Nanobody mutants against a PilZ domain-containing protein

The binder covered a patch of loops and strands on a PilZ domain-containing protein from Alphaproteobacteria, a surface that mixed aromatic, small polar and charged residues. The target sequence may be only one domain of that protein. The binder was a 121-residue nanobody, numbered sequentially along its chain rather than by an antibody scheme. All structures and effects on binding were computed, and none was measured.

Target sequence: MDERRTAIRMKVLKTGRIAVSEKAPKIECAVRNLSGSGACLQVHSGTFGIPREFELLLDGGLRHPCKVVWRTESRLGVSFA

Starting nanobody: QVQLVESGGGLVQAGDSLRLSCAASGLTFSSYAMGWFRQAPGREREFVASIYRSGTIYYGTDSVKGRFAISRDNAKNTMYLQMNSLKPEDTAVYYCAALDLDRRYRGDFYWGQGTQVTVSS

Predicted structure:
């Protein structure tokens, strides 16, 4: 097994926050497959309360406008465009 | 055609209780995640509570946790929201919502028309 490539491609879980609106409490998530075009988010509090469009907040003040492409009970697939 | 109809809203005093119902038709109710949202005048719609087919329950904010209880009765195709110790800040139109998580993906919800809850001080 080429462990060098596996290690480079290992998904790094980052803590993110989902901002539904300016005043609503942020929803914590784990960011699984972050790329320039999207991500897979793990939402332990469930995805039902998360609207089709929201902002994903990451460390360093980064903000990504997101649209939901798919969801399960605990995961969201989102696009940034 | 999916149809969600809320009932049970009204005008009550602070400290009172209300039970909202959401009757669903045109869907296989037991396979849907169900939930409540609310919208107060001049504010954005806010998630209140959800209940999944597994029975797993989530609440939207700490302010409703412990006061509100969501439940469902799959035999009656009906979801409920028991609201206890109501406060003026709970005043809103309450919406039933349904989401099919087994196949879907767009994040699209089916919505009811809403039922008004008004809590006077």
């Amino acid at each position: 097994m080429d462990e060098r490539r596996t290690a480079i491609r290992m998904k790094v879980l980052k803590t993110g926050r989902i901002a539904v609106s300016e005043k609503a409490p942020k929803i914590e998530c784990a960011v699984r497959n972050l790329s320039g075009s999207g991500a897979c988010l793990q939402v332990h509090s469930g995805t039902f309360g998360i609207p089709r469009e929201f902002e994903l907040l990451l460390d360093g003040g980064l903000r990504h406008p997101c649209k939901v492409v798919w969801r399960t009970e605990s995961r969201l697939g989102v696009s940034f465009a | 055609q999916v149809q969600l109809v809320e009932s049970g809203g009204g005008l009550v005093q602070a400290g009172d209780s209300l039970r909202l119902s959401c009757a669903a038709s045109g869907l296989t109710f037991s396979s849907y995640a169900m939930g409540w949202f609310r919208q107060a005048p001049g504010r954005e719609r806010e998630f209140v509570a959800s209940i999944y087919r597994s029975g797993t329950i989530y609440y939207g904010t700490d302010s409703v946790k412990g006061r509100f209880a969501i439940s469902r009765d799959n035999a009656k195709n009906t979801m409920y929201l028991q609201m206890n110790s109501l406060k003026p800040e709970d005043t809103a139109v309450y919406y039933c919502a349904a989401l099919d998580l087994d196949r879907r993906y767009r994040g699209d919800f089916y919505w009811g028309q809403g039922t008004q809850v008004t809590v006077s001080s």

In the starting model, binder A33, F37, F47, S50, Y52, A97, L99 and F109 surrounded target F48. Binder Y58 lay against target S45 and G46, binder L101 against target R71, T72 and E73, and binder D108 formed a salt bridge with target R52. Each mutant was made from the current lead, initially this design, and compared with it.

R104P replaced a CDR3 arginine that had no consistent contact with the target. What it did, in the prediction, was boost binding, and it became the current lead. The backbone of P104 hydrogen-bonded to the backbone of target R71, and binder Y58 gained a hydrogen bond to target E73. Proline restricts backbone motion, so it may have held the loop in a shape suited to pairing with the target strand.

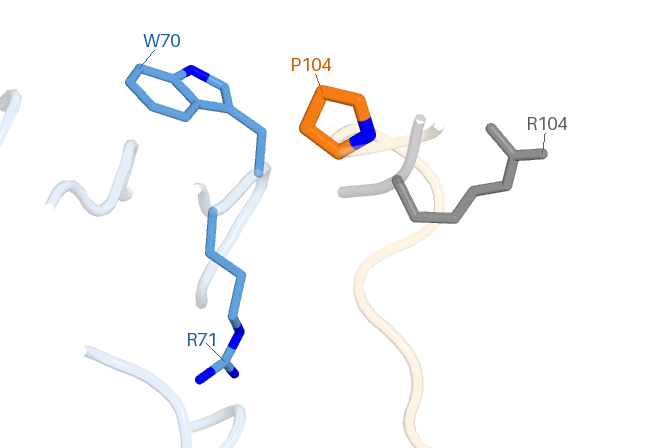
R104P beside target W70 and R71, with the old side chain in gray, the new one in orange and target residues in blue. Only one of the repeated predictions is pictured each time, with dashes for its possible hydrogen bonds; the text goes by what most predictions agree on, which may be fewer bonds.

S54R+L99E changed a CDR2 serine that grazed target E73 and a CDR3 leucine that rested on target F48 and R71. There was reason to expect weaker binding, and the lead stood. R54 found no stable partner. E99 still touched F48, and added a salt bridge to R71 and a hydrogen bond to the backbone of target G49. Binder E44 reached target K23 and A24, but binder F37 and F47 left G49, and Y58 lost its bond to E73. Burying a charge beside F48 may have cost more than the new bonds returned, although neither mutation was tested alone.

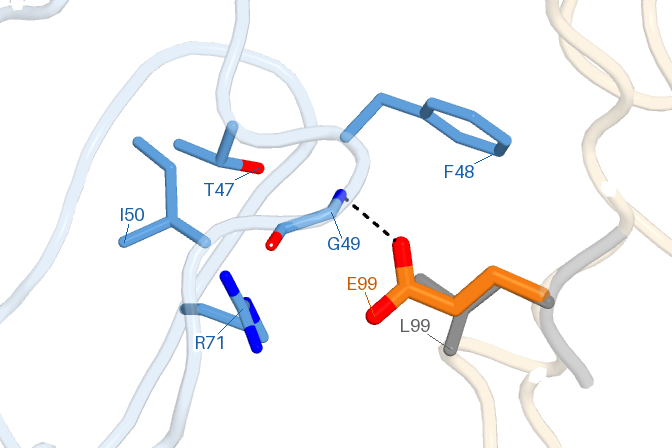
L99E among target F48, G49 and R71, with the old binder laid onto the new pose.

Y58S shortened a CDR2 tyrosine that touched target S45, G46 and E73 and hydrogen-bonded to E73. The variant brought no predicted gain or loss and was not kept. S58 bonded to the backbone of S45 instead, while binder Y105 met target V69. The position apparently did not need a large ring.

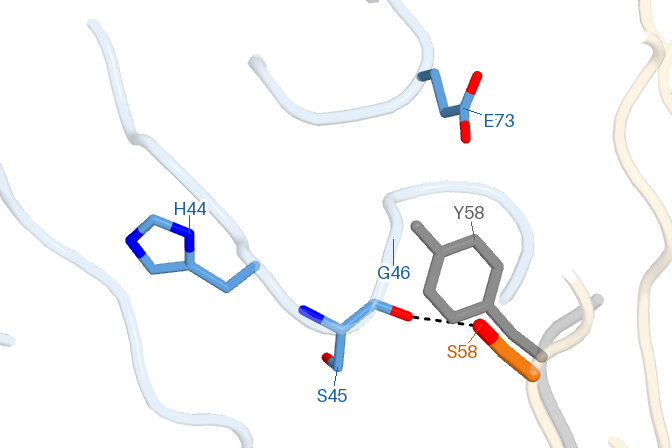
Y58S near target S45, G46 and E73.

Y52P replaced the CDR2 tyrosine that hydrogen-bonded to the backbone of target T47 and F48 and leaned on E73. The call on predicted binding was strongly unfavorable, and the mutant was dropped. P52 retained only the E73 contact. Binder S54 gained a bond to E73, but Y58 lost its own, L101 left target T72, and F109 left target R71. Proline lacked an aromatic ring to lay along the target loop, and it may also have distorted CDR2.

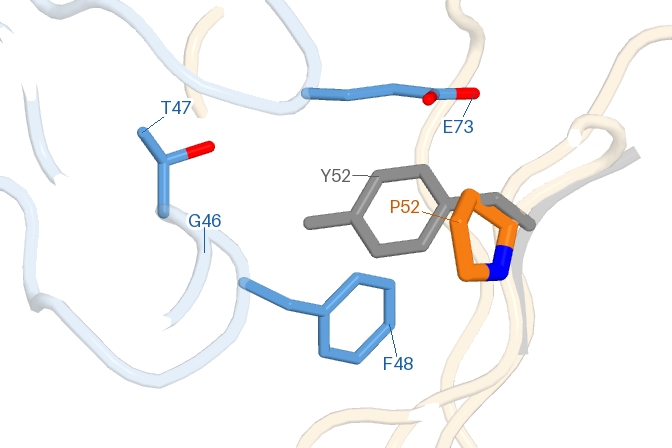
Y52P next to target T47, F48 and E73.

T56N+G107A altered a CDR2 threonine lying against target E73 and a CDR3 glycine at the fringe of target R71. The predicted change in binding was an increase, and both mutations entered the current lead. N56 hydrogen-bonded to E73, as did binder S54. A107 only brushed target V68 and R71, while binder Y105 settled against target V69. An amide is a good donor for a carboxylate, and alanine may have steadied CDR3, but their contributions could not be separated.

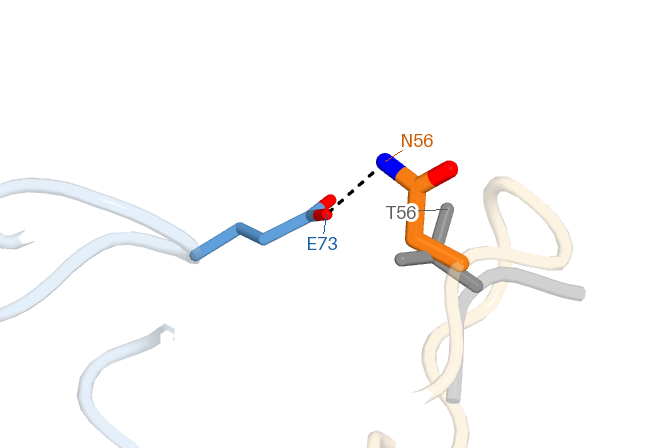
T56N with target E73.

Y52D put an acid in place of the tyrosine that bonded to the backbone of target T47 and F48 and touched F48 and E73. Its modelled effect was to reduce binding sharply, so it was discarded. D52 sat close to the like charge of E73. Binder S54 and N56 both lost their bonds to E73, and F37 left target G49, though A107 gained a backbone hydrogen bond to target R71. Repulsion, together with the missing ring, probably unsettled the CDR2 contacts.

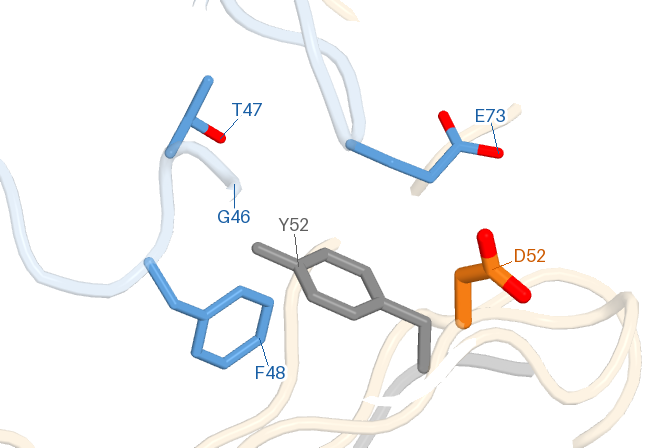
Y52D alongside target T47, F48 and E73.

L101P replaced a CDR3 leucine that rested on target R71 and T72. Much weaker binding was expected from the model, and the lead was unchanged. P101 made no lasting target contact. The contacts around target E73 rearranged: binder R53 formed a salt bridge with it and A33 touched it, while S54 and N56 lost their bonds. Binder F37 also left target G49. Proline probably lacked the reach of leucine and may have bent the loop unhelpfully here.

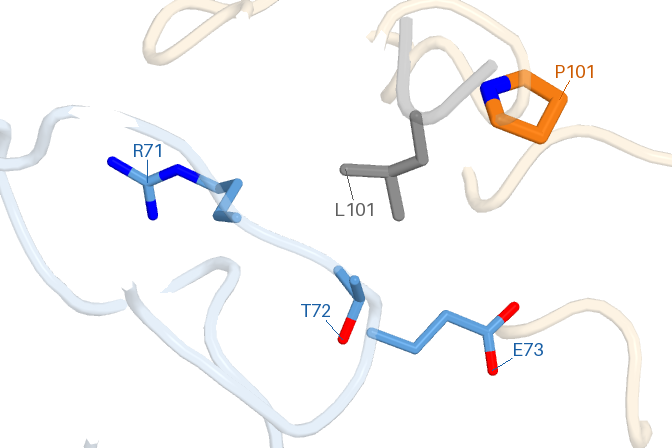
L101P near target R71, T72 and E73.

L99I exchanged the CDR3 leucine touching target F48 and R71 for its isomer. This variant was a keeper, predicted to bind better, and it became the current lead. I99 stayed on F48 but no longer touched R71, and binder P104 came to rest on target T72. The contacts did not clearly explain the gain. Branching nearer the backbone may have positioned CDR3 better while keeping the surroundings of F48 hydrophobic.

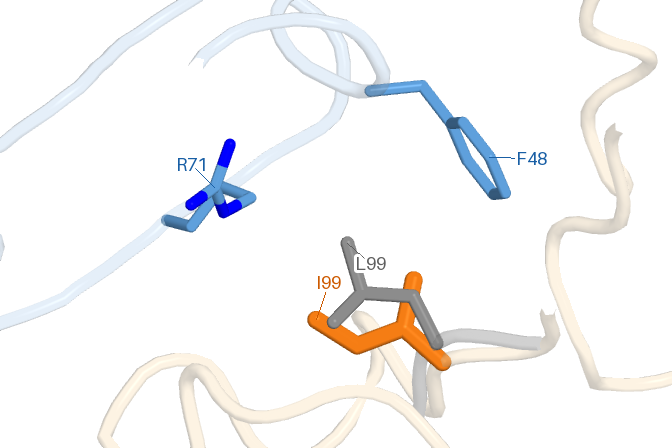
L99I with target F48 and R71.

S54Y+F109Q changed the CDR2 serine that hydrogen-bonded to target E73 and the CDR3 phenylalanine that lay against target F48 and R71. The verdict on predicted binding was heavily unfavorable, and the pair was dropped. The binder could not be placed reliably on the target, so no new contacts could be assigned. Crowding near E73 or losing a ring beside F48 could have been responsible, and the mutant did not distinguish between them.

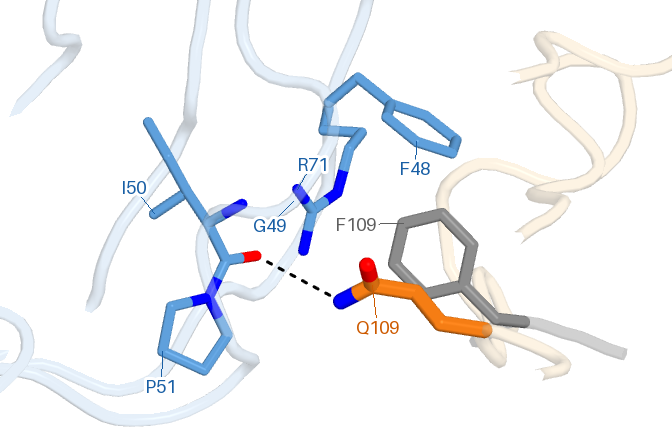
F109Q in the region of target F48, G49 and R71.

M34Y enlarged a CDR1 methionine that had only marginal contact with target F48. The computed change in binding was essentially none, and the lead stayed. Y34 was just as marginal. This position usually points into the nanobody core, which would explain why the interface hardly responded.

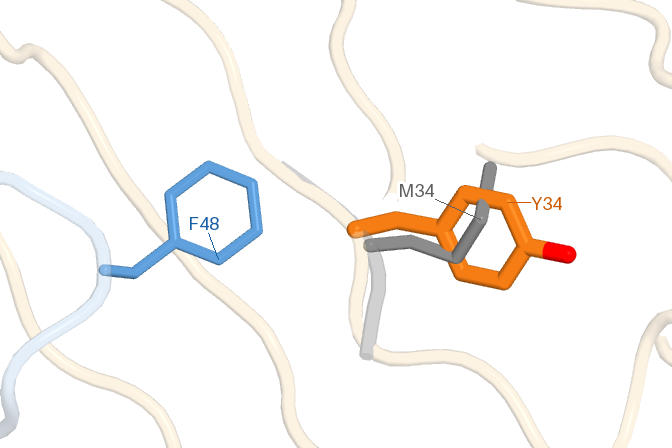
M34Y near target F48.

F109Y added a hydroxyl to the CDR3 ring that touched target F48 and R71. In the prediction it left binding about as it was, and it was not adopted. Y109 remained against F48 and hydrogen-bonded to the backbone of target F48 and I50, but no longer touched R71. Binder L101 gained target E73, while P104 left target T72. The retained ring probably did most of the work, with the new bonds roughly repaying the cost of stripping water from the hydroxyl.

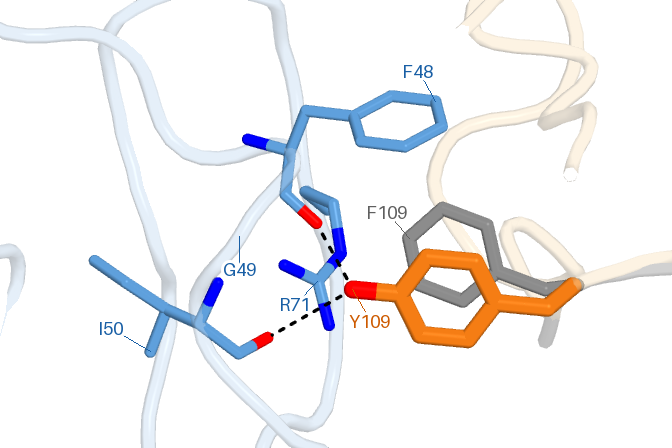
F109Y beside target F48, I50 and R71.

P104N+Y105M changed neighboring CDR3 residues. The proline had paired with the backbone of target R71 and touched T72, and the tyrosine had rested on target V69 and W70. Binding was expected to be neither stronger nor weaker, so the lead stood. N104 had no persistent contact, and binder L101 left T72. M105, however, touched W70 and T72 and took over the backbone bond to R71. That pairing seemed to matter more than which residue supplied it.

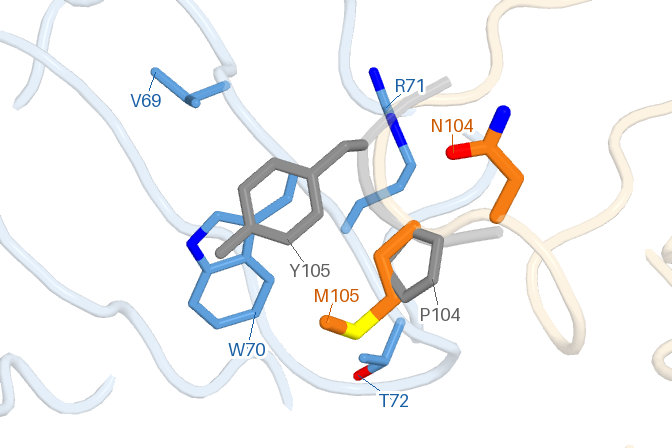
P104N+Y105M along target V69, W70, R71 and T72.

Y58H put a smaller ring at the CDR2 position that touched target S45 and G46 and bonded to E73. The variant was predicted to be about level with the lead and was set aside. H58 lay against S45 and bonded to its backbone, giving up E73. As with serine, one polar contact apparently substituted for another.

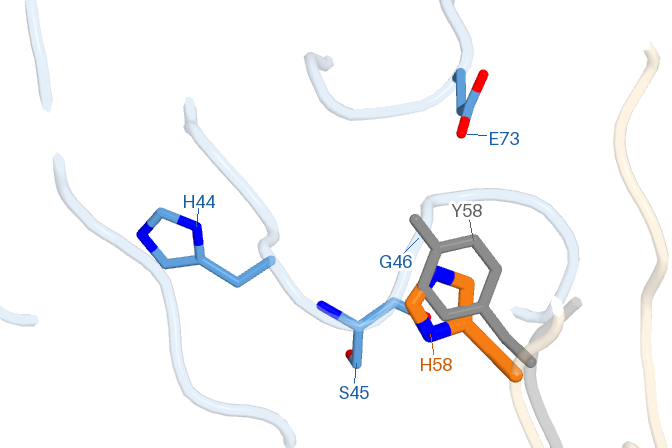
Y58H with target S45, G46 and E73.

Y52H replaced the CDR2 tyrosine that bonded to the backbone of target T47 and F48 and touched F48 and E73. The call on modelled binding was neutral, and tyrosine was retained. H52 lost the backbone bonds but still lay against F48 and E73, and binder Y58 also pressed against E73. Set beside the proline and aspartate results, this suggested that a flat ring without negative charge mattered more than the hydrogen bonds.

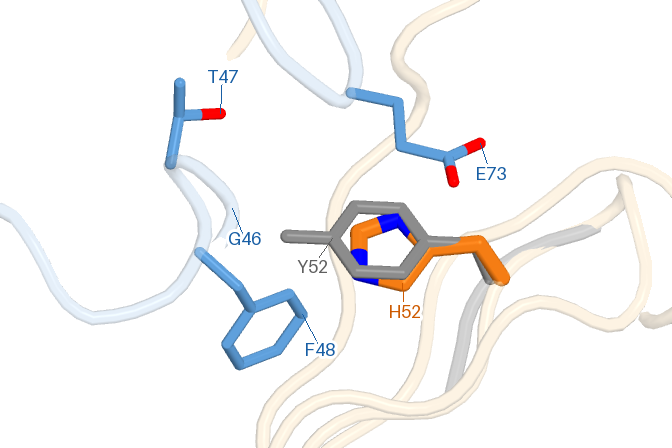
Y52H next to target T47, F48 and E73.

G35A added a methyl group to a CDR1 glycine that only skirted target F48. The predicted change in binding was a decrease, and the mutant was dropped. A35 now pressed on F48. Binder Y52, I99 and A107 gained contacts with target G46, R71 and V68, respectively, but F37 left target G49 and P104 left target T72. The methyl probably took up room that F48 needed and shifted the fit.

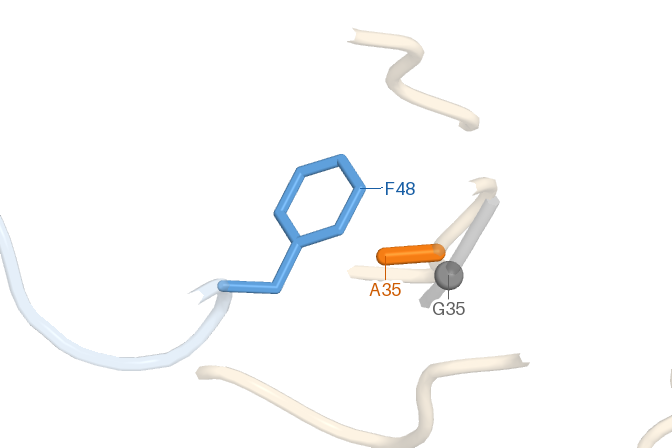
G35A with target F48.

L101P+D108S changed the CDR3 leucine on target R71 and T72 and the aspartate that formed a salt bridge with target R52. The pair reduced predicted binding and was not kept. P101 again had no steady partner, and S108 scarcely reached R52. Binder Y58 and I99 gained contacts with target E73 and R71, respectively, while Y52 lost its bond to target T47 and P104 left T72. Since L101P alone had harmed an earlier lead, the value of the salt bridge remained unclear.

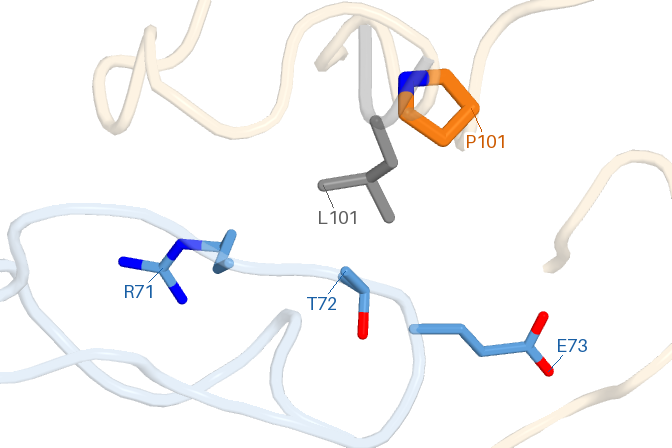
L101P beside target R71, T72 and E73.

P104I replaced the CDR3 proline that paired with the backbone of target R71 and touched T72. The model gave reason to expect weaker binding, and proline stayed. I104 merely brushed target W70, the backbone bond disappeared, and binder L101 left T72. Unlike in P104N+Y105M, no neighbor took over the pairing, which supported the idea that this position served mainly to shape the loop.

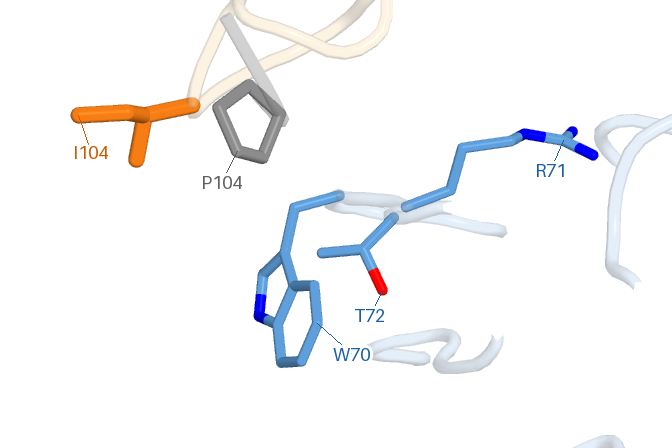
P104I near target W70, R71 and T72.

The best design overall was T56N+L99I+R104P+G107A. It was predicted to bind far better than the starting nanobody, and its interface was modelled with confidence.

Final nanobody: QVQLVESGGGLVQAGDSLRLSCAASGLTFSSYAMGWFRQAPGREREFVASIYRSGNIYYGTDSVKGRFAISRDNAKNTMYLQMNSLKPEDTAVYYCAAIDLDRPYRADFYWGQGTQVTVSS

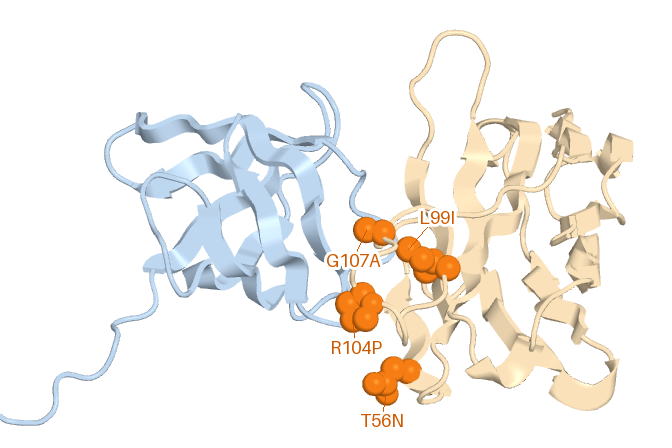
The whole final complex, with the target in pale blue, the binder in pale orange and the side chains that differ from the start as orange spheres.

Taken together, the predictions favored a largely hydrophobic pocket around target F48, lined by binder A33, F37, F47, S50, A97 and I99. They favored rings at binder positions 52 (tyrosine or histidine) and 109 (phenylalanine or tyrosine), with glycine at 35 leaving space. Along target V69 to T72, they favored leucine at binder 101 and a CDR3 backbone able to pair with R71, as with proline at 104. Target E73 was served by the neutral donors S54 and N56 of the binder, and target R52 by binder D108, though none of these was tested alone. Binder positions 34 and 58 tolerated the replacements tried. The predictions argued against proline at binder 52 or 101, an acid at 52, added bulk at 35 and isoleucine at 104. Less certainly, because they came in paired mutations, they also argued against a charge at 99, a large residue at 54 and loss of the ring at 109.